Student: How can a small helical binder grip a site that mixes exposed aromatic rings, acidic side chains and loops full of polar backbone groups?

Tutor: It has to cover the greasy surfaces while giving partners to any polar groups it takes away from water. Here the target is a DUF3795 domain-containing protein, and the binder has 81 residues. Every structure and binding verdict is a prediction drawn from a modeled interface, not a measurement.

Student: The target sequence is: MEKSDIIDSIACCGLICRLCHLAGDCDGCRNTASKCSNHSDHWGGCYQRKCCRGRGIKGCWECGDFPCDKEMFDVTTHDLKIRACVRCIKEDGPERFVEYVLGNEKNGIRYGFRKDYDGLGSEEEVLRLLRIGKKNQ

The starting binder, our first baseline, is: GDRPMTEEEAAEEFRRLFRAHFRRHPRELRRMSEEELREFARRKAGYILFPYRSYGLARIERERAEEIAFAVLRRVLEEAR

Predicted starting complex, target first:
Amino acid sequence: MEKSDIIDSIACCGLICRLCHLAGDCDGCRNTASKCSNHSDHWGGCYQRKCCRGRGIKGCWECGDFPCDKEMFDVTTHDLKIRACVRCIKEDGPERFVEYVLGNEKNGIRYGFRKDYDGLGSEEEVLRLLRIGKKNQ
Amino acid sequence: GDRPMTEEEAAEEFRRLFRAHFRRHPRELRRMSEEELREFARRKAGYILFPYRSYGLARIERERAEEIAFAVLRRVLEEAR
Repeated sequence: MEKSDIIDSIACCGLICRLCHLAGDCDGCRNTASKCSNHSDHWGGCYQRKCCRGRGIKGCWECGDFPCDKEMFDVTTHDLKIRACVRCIKEDGPERFVEYVLGNEKNGIRYGFRKDYDGLGSEEEVLRLLRIGKKNQ
Repeated sequence: GDRPMTEEEAAEEFRRLFRAHFRRHPRELRRMSEEELREFARRKAGYILFPYRSYGLARIERERAEEIAFAVLRRVLEEAR
């Protein structure tokens, strides 16, 4: 498993498709047939993916209008995690973002849905967990 | 533990998040027509339930989930009057 493959799998919304529970059955957000956008929660298309493709950008971290309150970014089940991921990529870069997530996994800070990045009180708390990562220092 | 959420549990999740949305954007929803509110609820139902659906924790049919979400949204707005 190469870090570059994980970096290249970052979705338009900032989540990491290679680390998604659907990874074995999904080509990822930036490919033609994405399970998230074609068979998912918005019933025929992901707004963020459609927006990024229409603007010709790789993801929301390249958008001049971010921070953005459209669709998945505004009061949804894990909006704080997703917004923090985009912000982390924008401020620290995609390579550093992936390094944070992988390093945190080694330290027992789990990436998946309703794991350690979900249930926090703010976007800032998620971003701090990404960047600092270690429990108890 | 691992059973799919009931319609009642989905309604409670919609209620929690629509109340949070109203507190964050108190005038946005009040300006919407009935048709706009229905569309808002439809889109939000999808984004709210997707993580649960992707883990097999929500199996409620799309149109039914949208109906539940709209009913909950209207109630949240009525309670806020």

All substitutions are in the binder. What happens in the first round, with Arg43 to Tyr and Ile48 to Val?

Tutor: The pair is predicted to be strongly deleterious, so the baseline stays. In its third helix, Arg43 forms a salt bridge with target Glu71, and the Ile48 backbone hydrogen-bonds to target Thr77. Tyrosine cannot supply that charge, but the variant has no reliable pose, and either change could be responsible.

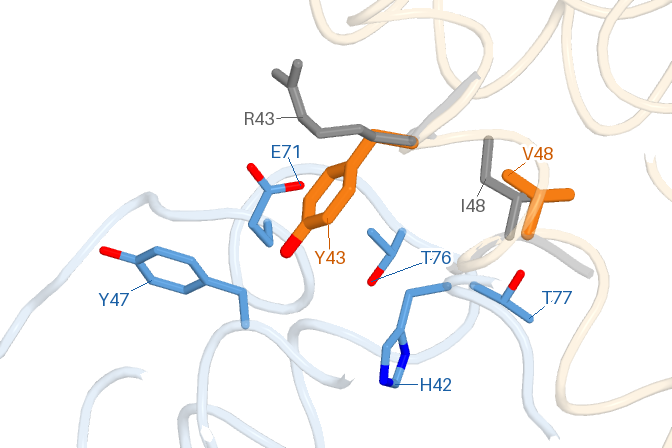
Arg43 to Tyr and Ile48 to Val, overlaid on the earlier pose near target Glu71 and Thr77, with old side chains gray, new ones orange and target residues blue. Dashes in these pictures mark polar contacts in a single prediction; the text goes by what most predictions agree on, which may be fewer bonds.

Student: What about Ala45 to Leu with Tyr47 to Arg?

Tutor: Expect a large drop in affinity. Binder Ala45 has no steady contact, whereas binder Tyr47 rests against target Glu71, Met72 and Thr76. Losing that ring may matter, though no dependable pose emerges to show it.

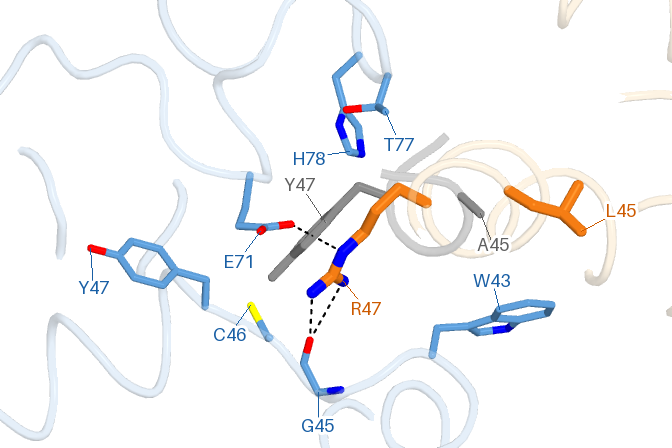
Tyr47 to Arg and Ala45 to Leu, with target Trp43, Glu71 and Thr77.

Student: And Arg42 to Glu with Tyr47 to Lys?

Tutor: That is predicted to be deleterious. Binder position 42 only grazes target Trp43 either way. Lys47 forms a salt bridge with target Glu71 but gives up Met72 and Thr76, suggesting that a charge pair is a poor trade for the ring's broad packing.

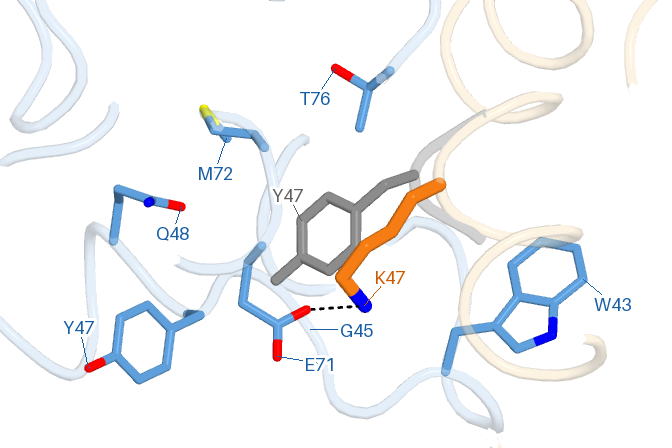
Tyr47 to Lys, with target Glu71, Met72 and Thr76.

Student: How do Arg24 to Tyr and Tyr55 to Arg fare?

Tutor: They are expected to reduce affinity sharply. Arg24, in the binder's first helix, sits near the like charge of target Arg83. Binder Tyr55 lies against target His21 and Phe113 and hydrogen-bonds to the latter's backbone. Any relief of repulsion may be outweighed by losing that ring, but the variant's placement is too uncertain to tell.

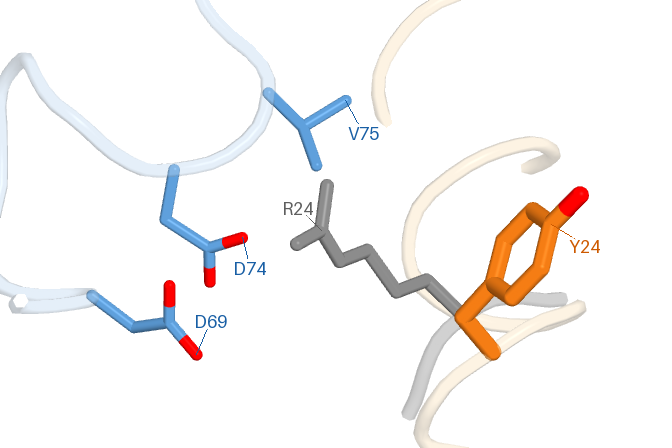
Arg24 to Tyr, overlaid on the earlier pose near target Asp69, Asp74 and Val75.

Student: Suppose we make Leu17 to Phe and Phe50 to Tyr?

Tutor: The prediction is strongly deleterious. Binder Leu17 touches target Val75 and Thr76, while binder Phe50 meets target Cys36 and Ser40. One substitution adds bulk and the other a hydroxyl, and without a credible pose the effect is unexplained.

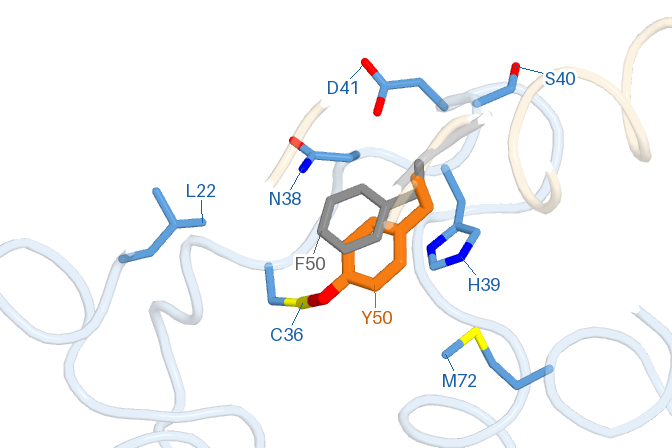
Phe50 to Tyr, with target Leu22, Cys36, His39 and Ser40.

Student: What follows from His21 to Ala with Tyr52 to Asp?

Tutor: A steep fall in expected affinity, with no settled pose. Binder His21 covers target Val75, and binder Tyr52 lies against target Thr77, Phe113 and Arg114. Both replacements are smaller, so they probably give up useful packing.

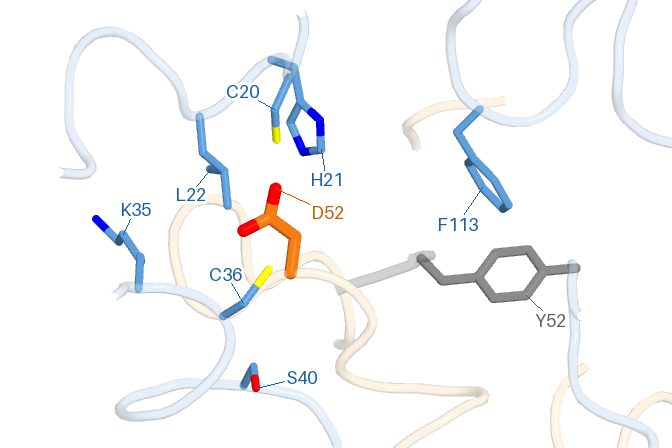
Tyr52 to Asp, overlaid on the earlier pose near target His21 and Phe113.

Student: What does Tyr47 to Glu do alone?

Tutor: It is predicted to be highly deleterious, and the binder finds no convincing placement. It removes the ring covering target Met72 and would put a negative charge near target Glu71. Together with the arginine and lysine variants, this suggests the position suits a ring better than either charge.

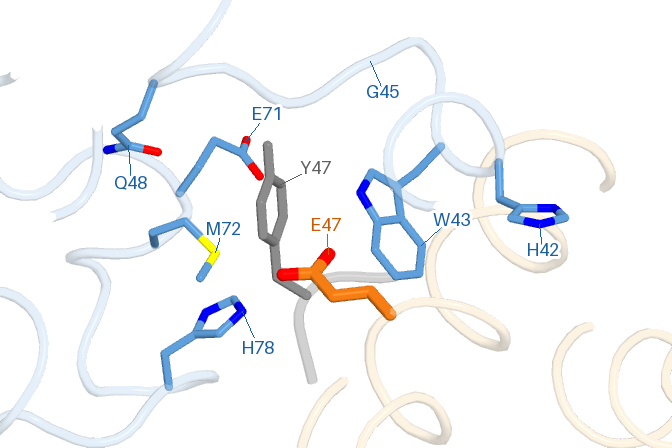
Tyr47 to Glu, with target Trp43, Glu71 and Met72.

Student: How about Glu13 to Met with Phe50 to Trp?

Tutor: This pair is expected to enhance affinity and becomes the baseline. Binder Glu13 only brushes target Thr77, and Met13 has no steady contact here. Binder Trp50 keeps target Cys36, leaves Ser40 and reaches Leu22, Lys35 and His39. Its wider ring plausibly covers this patch better, though the substitutions are not separated. Binder Arg24 also gains a salt bridge to target Asp74.

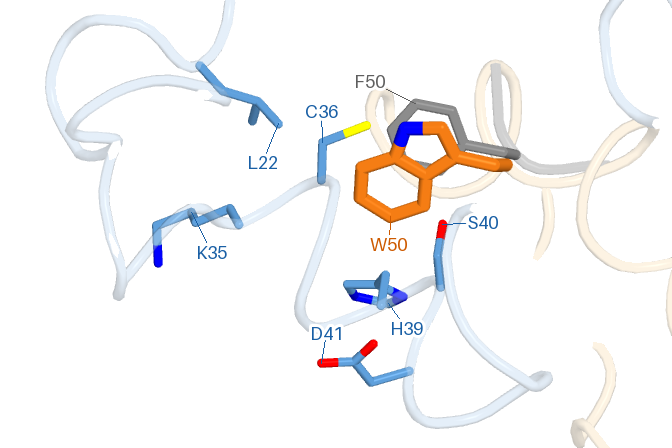
Phe50 to Trp, with target Leu22, Lys35, Cys36 and His39.

Student: From there, what of Arg24 to Met and Gly46 to Asp?

Tutor: They are predicted to be strongly deleterious, leaving no trustworthy pose. Methionine cannot keep the salt bridge to target Asp74, and aspartate adds bulk and charge where the binder's glycine just skims target Trp43. Either could be costly.

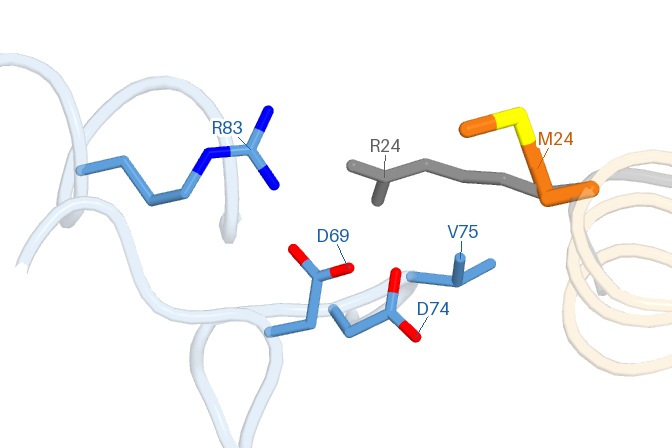
Arg24 to Met, overlaid on the earlier pose near target Asp74 and Arg83.

Student: And Arg62 to Tyr, in the fourth helix?

Tutor: That is predicted to be beneficial, and we carry it forward. Like the arginine, binder Tyr62 rests on target His42 and Trp43, but it adds a hydrogen bond to target His39. A ring with a polar tip seems well suited to these aromatic neighbors. Binder Arg43 and Tyr47 also come to touch target Trp43.

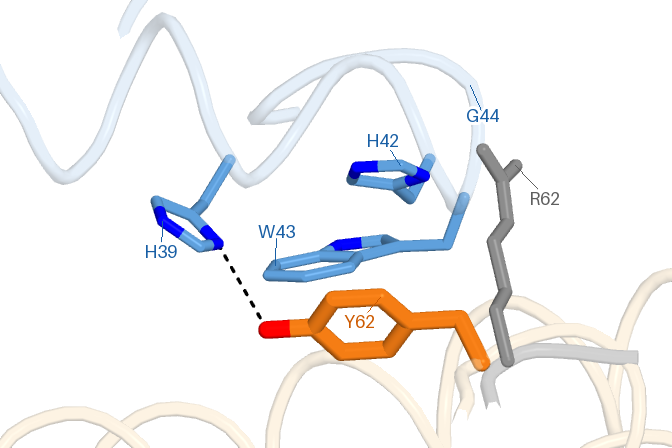
Arg62 to Tyr, with target His39, His42 and Trp43.

Student: What happens with Tyr55 to Phe and Tyr62 to Phe?

Tutor: Affinity is expected to fall. Both binder rings keep their packing, but position 55 loses a hydrogen bond to target His21, and position 62 loses its bond to target His39. At least one hydroxyl appears useful.

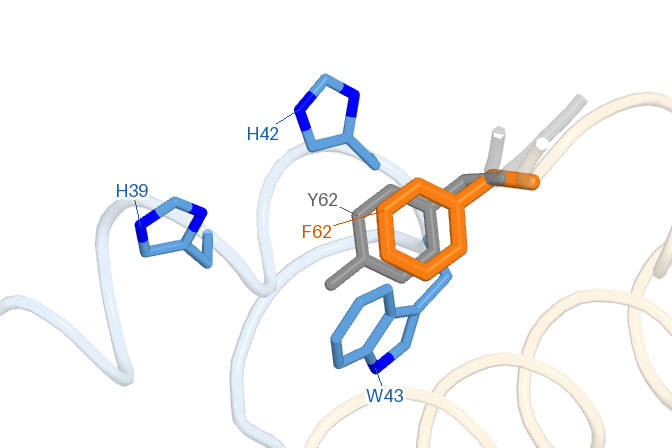
Tyr62 to Phe, with target His39, His42 and Trp43.

Student: And Tyr55 to Phe by itself?

Tutor: It too is predicted to be deleterious, so both tyrosines stay. Binder Phe55 still touches target His21 and Phe113 but cannot hydrogen-bond to the histidine. This points to the hydroxyl at 55, although binder Tyr47 and Tyr62 also lose hydrogen bonds. The value of the hydroxyl at 62 remains open.

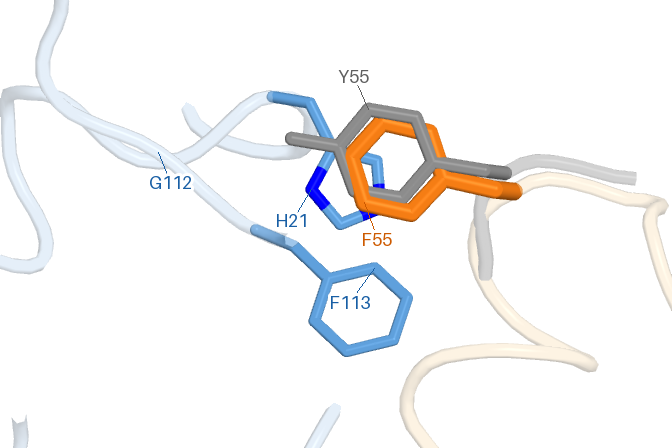
Tyr55 to Phe, with target His21 and Phe113.

Student: Where do Arg24 to Val and Tyr52 to Gly lead?

Tutor: To a large predicted loss of affinity and no reliable pose. In this baseline, binder Arg24 only grazes the target. Removing binder Tyr52 from target Thr77, Phe113 and Arg114 seems the likelier cause, and glycine may also loosen the helix.

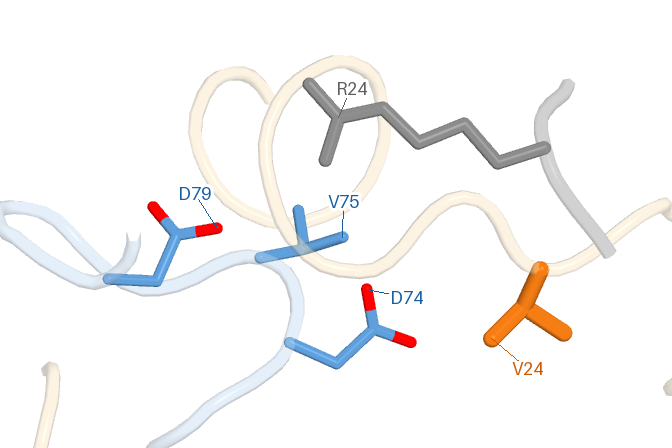
Arg24 to Val, overlaid on the earlier pose near target Asp74, Val75 and Asp79.

Student: What about Arg43 to Tyr with Pro51 to Trp?

Tutor: The combination is predicted to be strongly deleterious. Binder Tyr43 keeps target Trp43 but loses the salt bridge to Glu71. Binder Trp51 touches target Leu15, His21 and His78 as well as the proline's partner, Phe113. The extra contact may not repay the lost charge pair, or the bulk may disturb the fit.

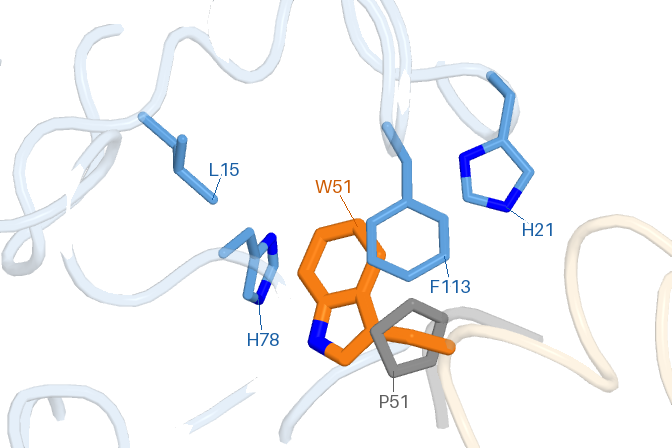
Pro51 to Trp, with target Leu15, His21, His78 and Phe113.

Student: How do Arg24 to Leu and Arg42 to Glu compare with the baseline?

Tutor: They are expected to reduce affinity greatly. Binder Leu24, like the arginine, makes only glancing contact. Binder Arg42 lies on target Trp43 and hydrogen-bonds to the His42 backbone, while Glu42 does neither. Binder His25 also loses its bond to target Asp74, so the damage may be spread out.

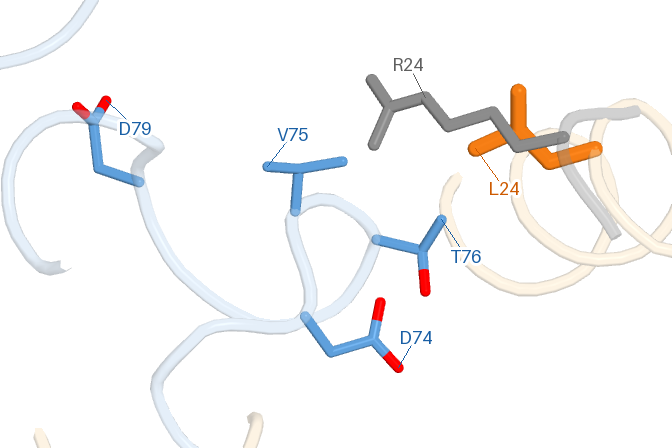
Arg24 to Leu, with target Asp74, Val75 and Thr76.

Student: And Trp50 to Phe with Ser54 to Tyr?

Tutor: Strongly deleterious, by prediction. Binder Phe50 loses target Lys35. Binder Tyr54 trades serine's hydrogen bonds with target His21 for packing and bonds to the backbone of target Leu22 and Ala23. Binder Tyr55 loses its bond to the His21 side chain too, so the larger neighbor may disrupt that polar network.

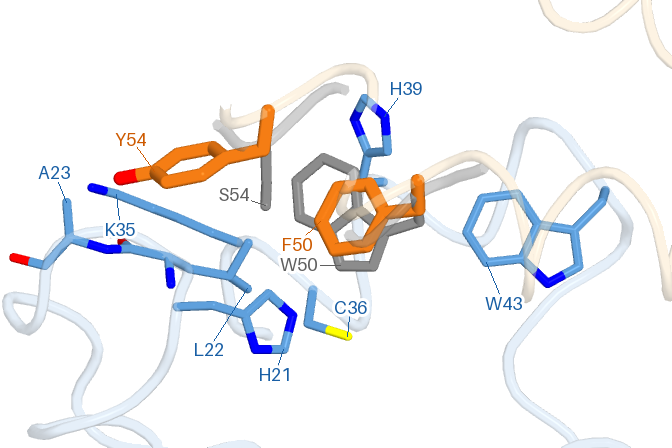
Trp50 to Phe and Ser54 to Tyr, with target His21, Leu22, Ala23 and Lys35.

Student: What comes of Gly46 to Thr with Tyr55 to Trp?

Tutor: Expected affinity drops a long way. Binder Thr46 presses on target Trp43, which binder Arg43 no longer touches, possibly through crowding. Binder Trp55 keeps target His21 and Phe113 but, like phenylalanine, lacks the hydrogen bond to the histidine.

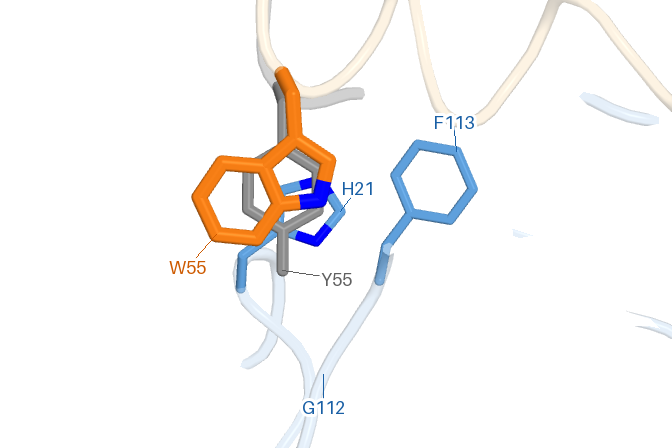
Tyr55 to Trp, with target His21 and Phe113.

Student: What does His25 to Ser do, in the loop after the first helix?

Tutor: It is predicted to be highly deleterious. Binder His25 hydrogen-bonds to target Asp74, whereas serine makes no steady contact, probably because it is too short. Binder Lys44 and Tyr47 also lose hydrogen bonds to target Glu71, hinting that the histidine steadies the wider interface.

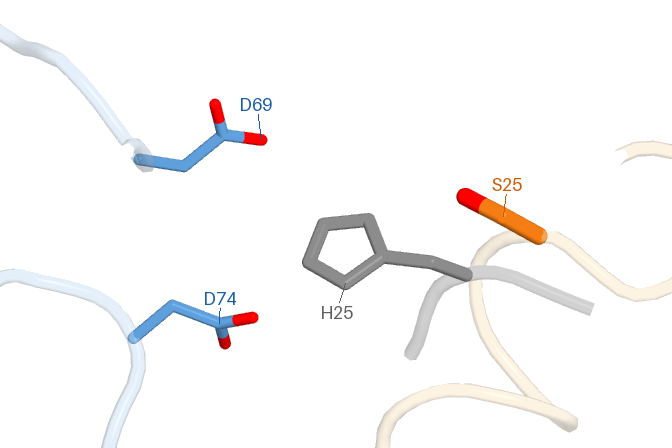
His25 to Ser, with target Asp69 and Asp74.

Student: And Leu17 to Ser with Arg42 to Lys?

Tutor: These are expected to enhance affinity, and both join the baseline. Binder Ser17 replaces leucine's packing on target Val75 and Thr76 with hydrogen bonds to the Thr76 side chain and backbone, which may suit this polar loop better. Binder Lys42 keeps target Trp43 but loses the bond to the His42 backbone. Binder Arg24 and His25 now engage target Asp69. Neither substitution can be credited alone.

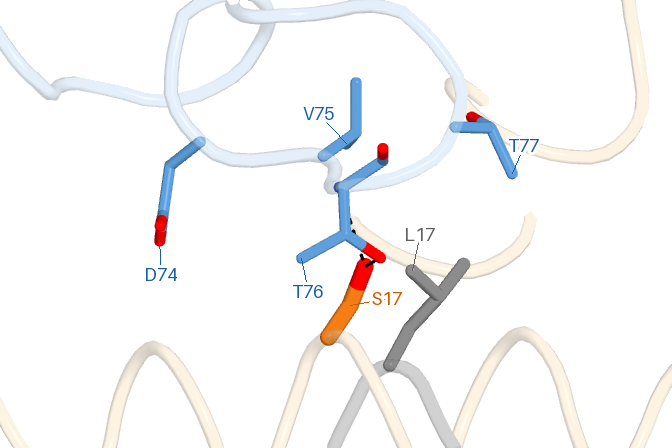
Leu17 to Ser, with target Val75 and Thr76.

Student: Which design comes out best overall?

Tutor: This one, carrying Met13, Ser17, Lys42, Trp50 and Tyr62. It has a confidently modeled interface and is predicted to bind far better than the start.

Its sequence is: GDRPMTEEEAAEMFRRSFRAHFRRHPRELRRMSEEELREFAKRKAGYILWPYRSYGLARIEYERAEEIAFAVLRRVLEEAR

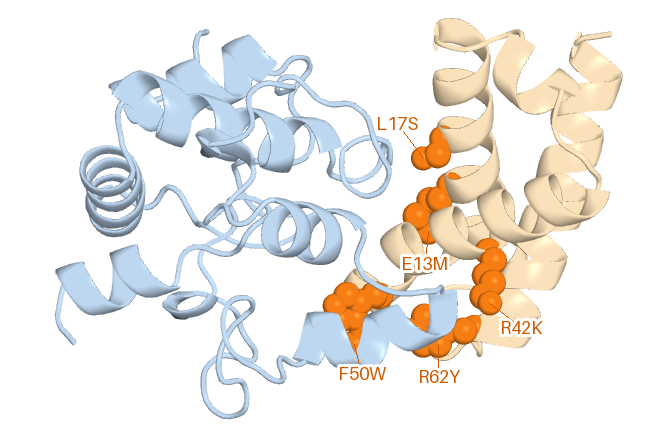
The whole final complex, with the target pale blue, the binder pale orange and side chains that differ from the start as orange spheres.

Student: So what does this target want from a binder?

Tutor: The predictions favor aromatic rings at the core. Binder Tyr47 covers target Trp43, Glu71 and Met72, Trp50 spans the patch around target Cys36, and Tyr52 lies on target Phe113 and Arg114. Binder Tyr55 offers target His21 both a ring and a hydroxyl, with little Ser54 bonding alongside, while Tyr62 rests on target His42 and Trp43.

Along the target's acidic loop, they favor positive charges and hydrogen-bond donors: binder Arg43 for Glu71, Arg24 and Lys44 for Asp74, His25 for Asp69 or Asp74, and Ser17 for Thr76.

The clearest changes to avoid, each tried alone, are glutamate at binder position 47, phenylalanine at 55 and serine at 25. Paired substitutions argue more tentatively against losing Arg24, Arg43 or Tyr52, placing an acid at 42, or adding bulk at 46, 51 or 54.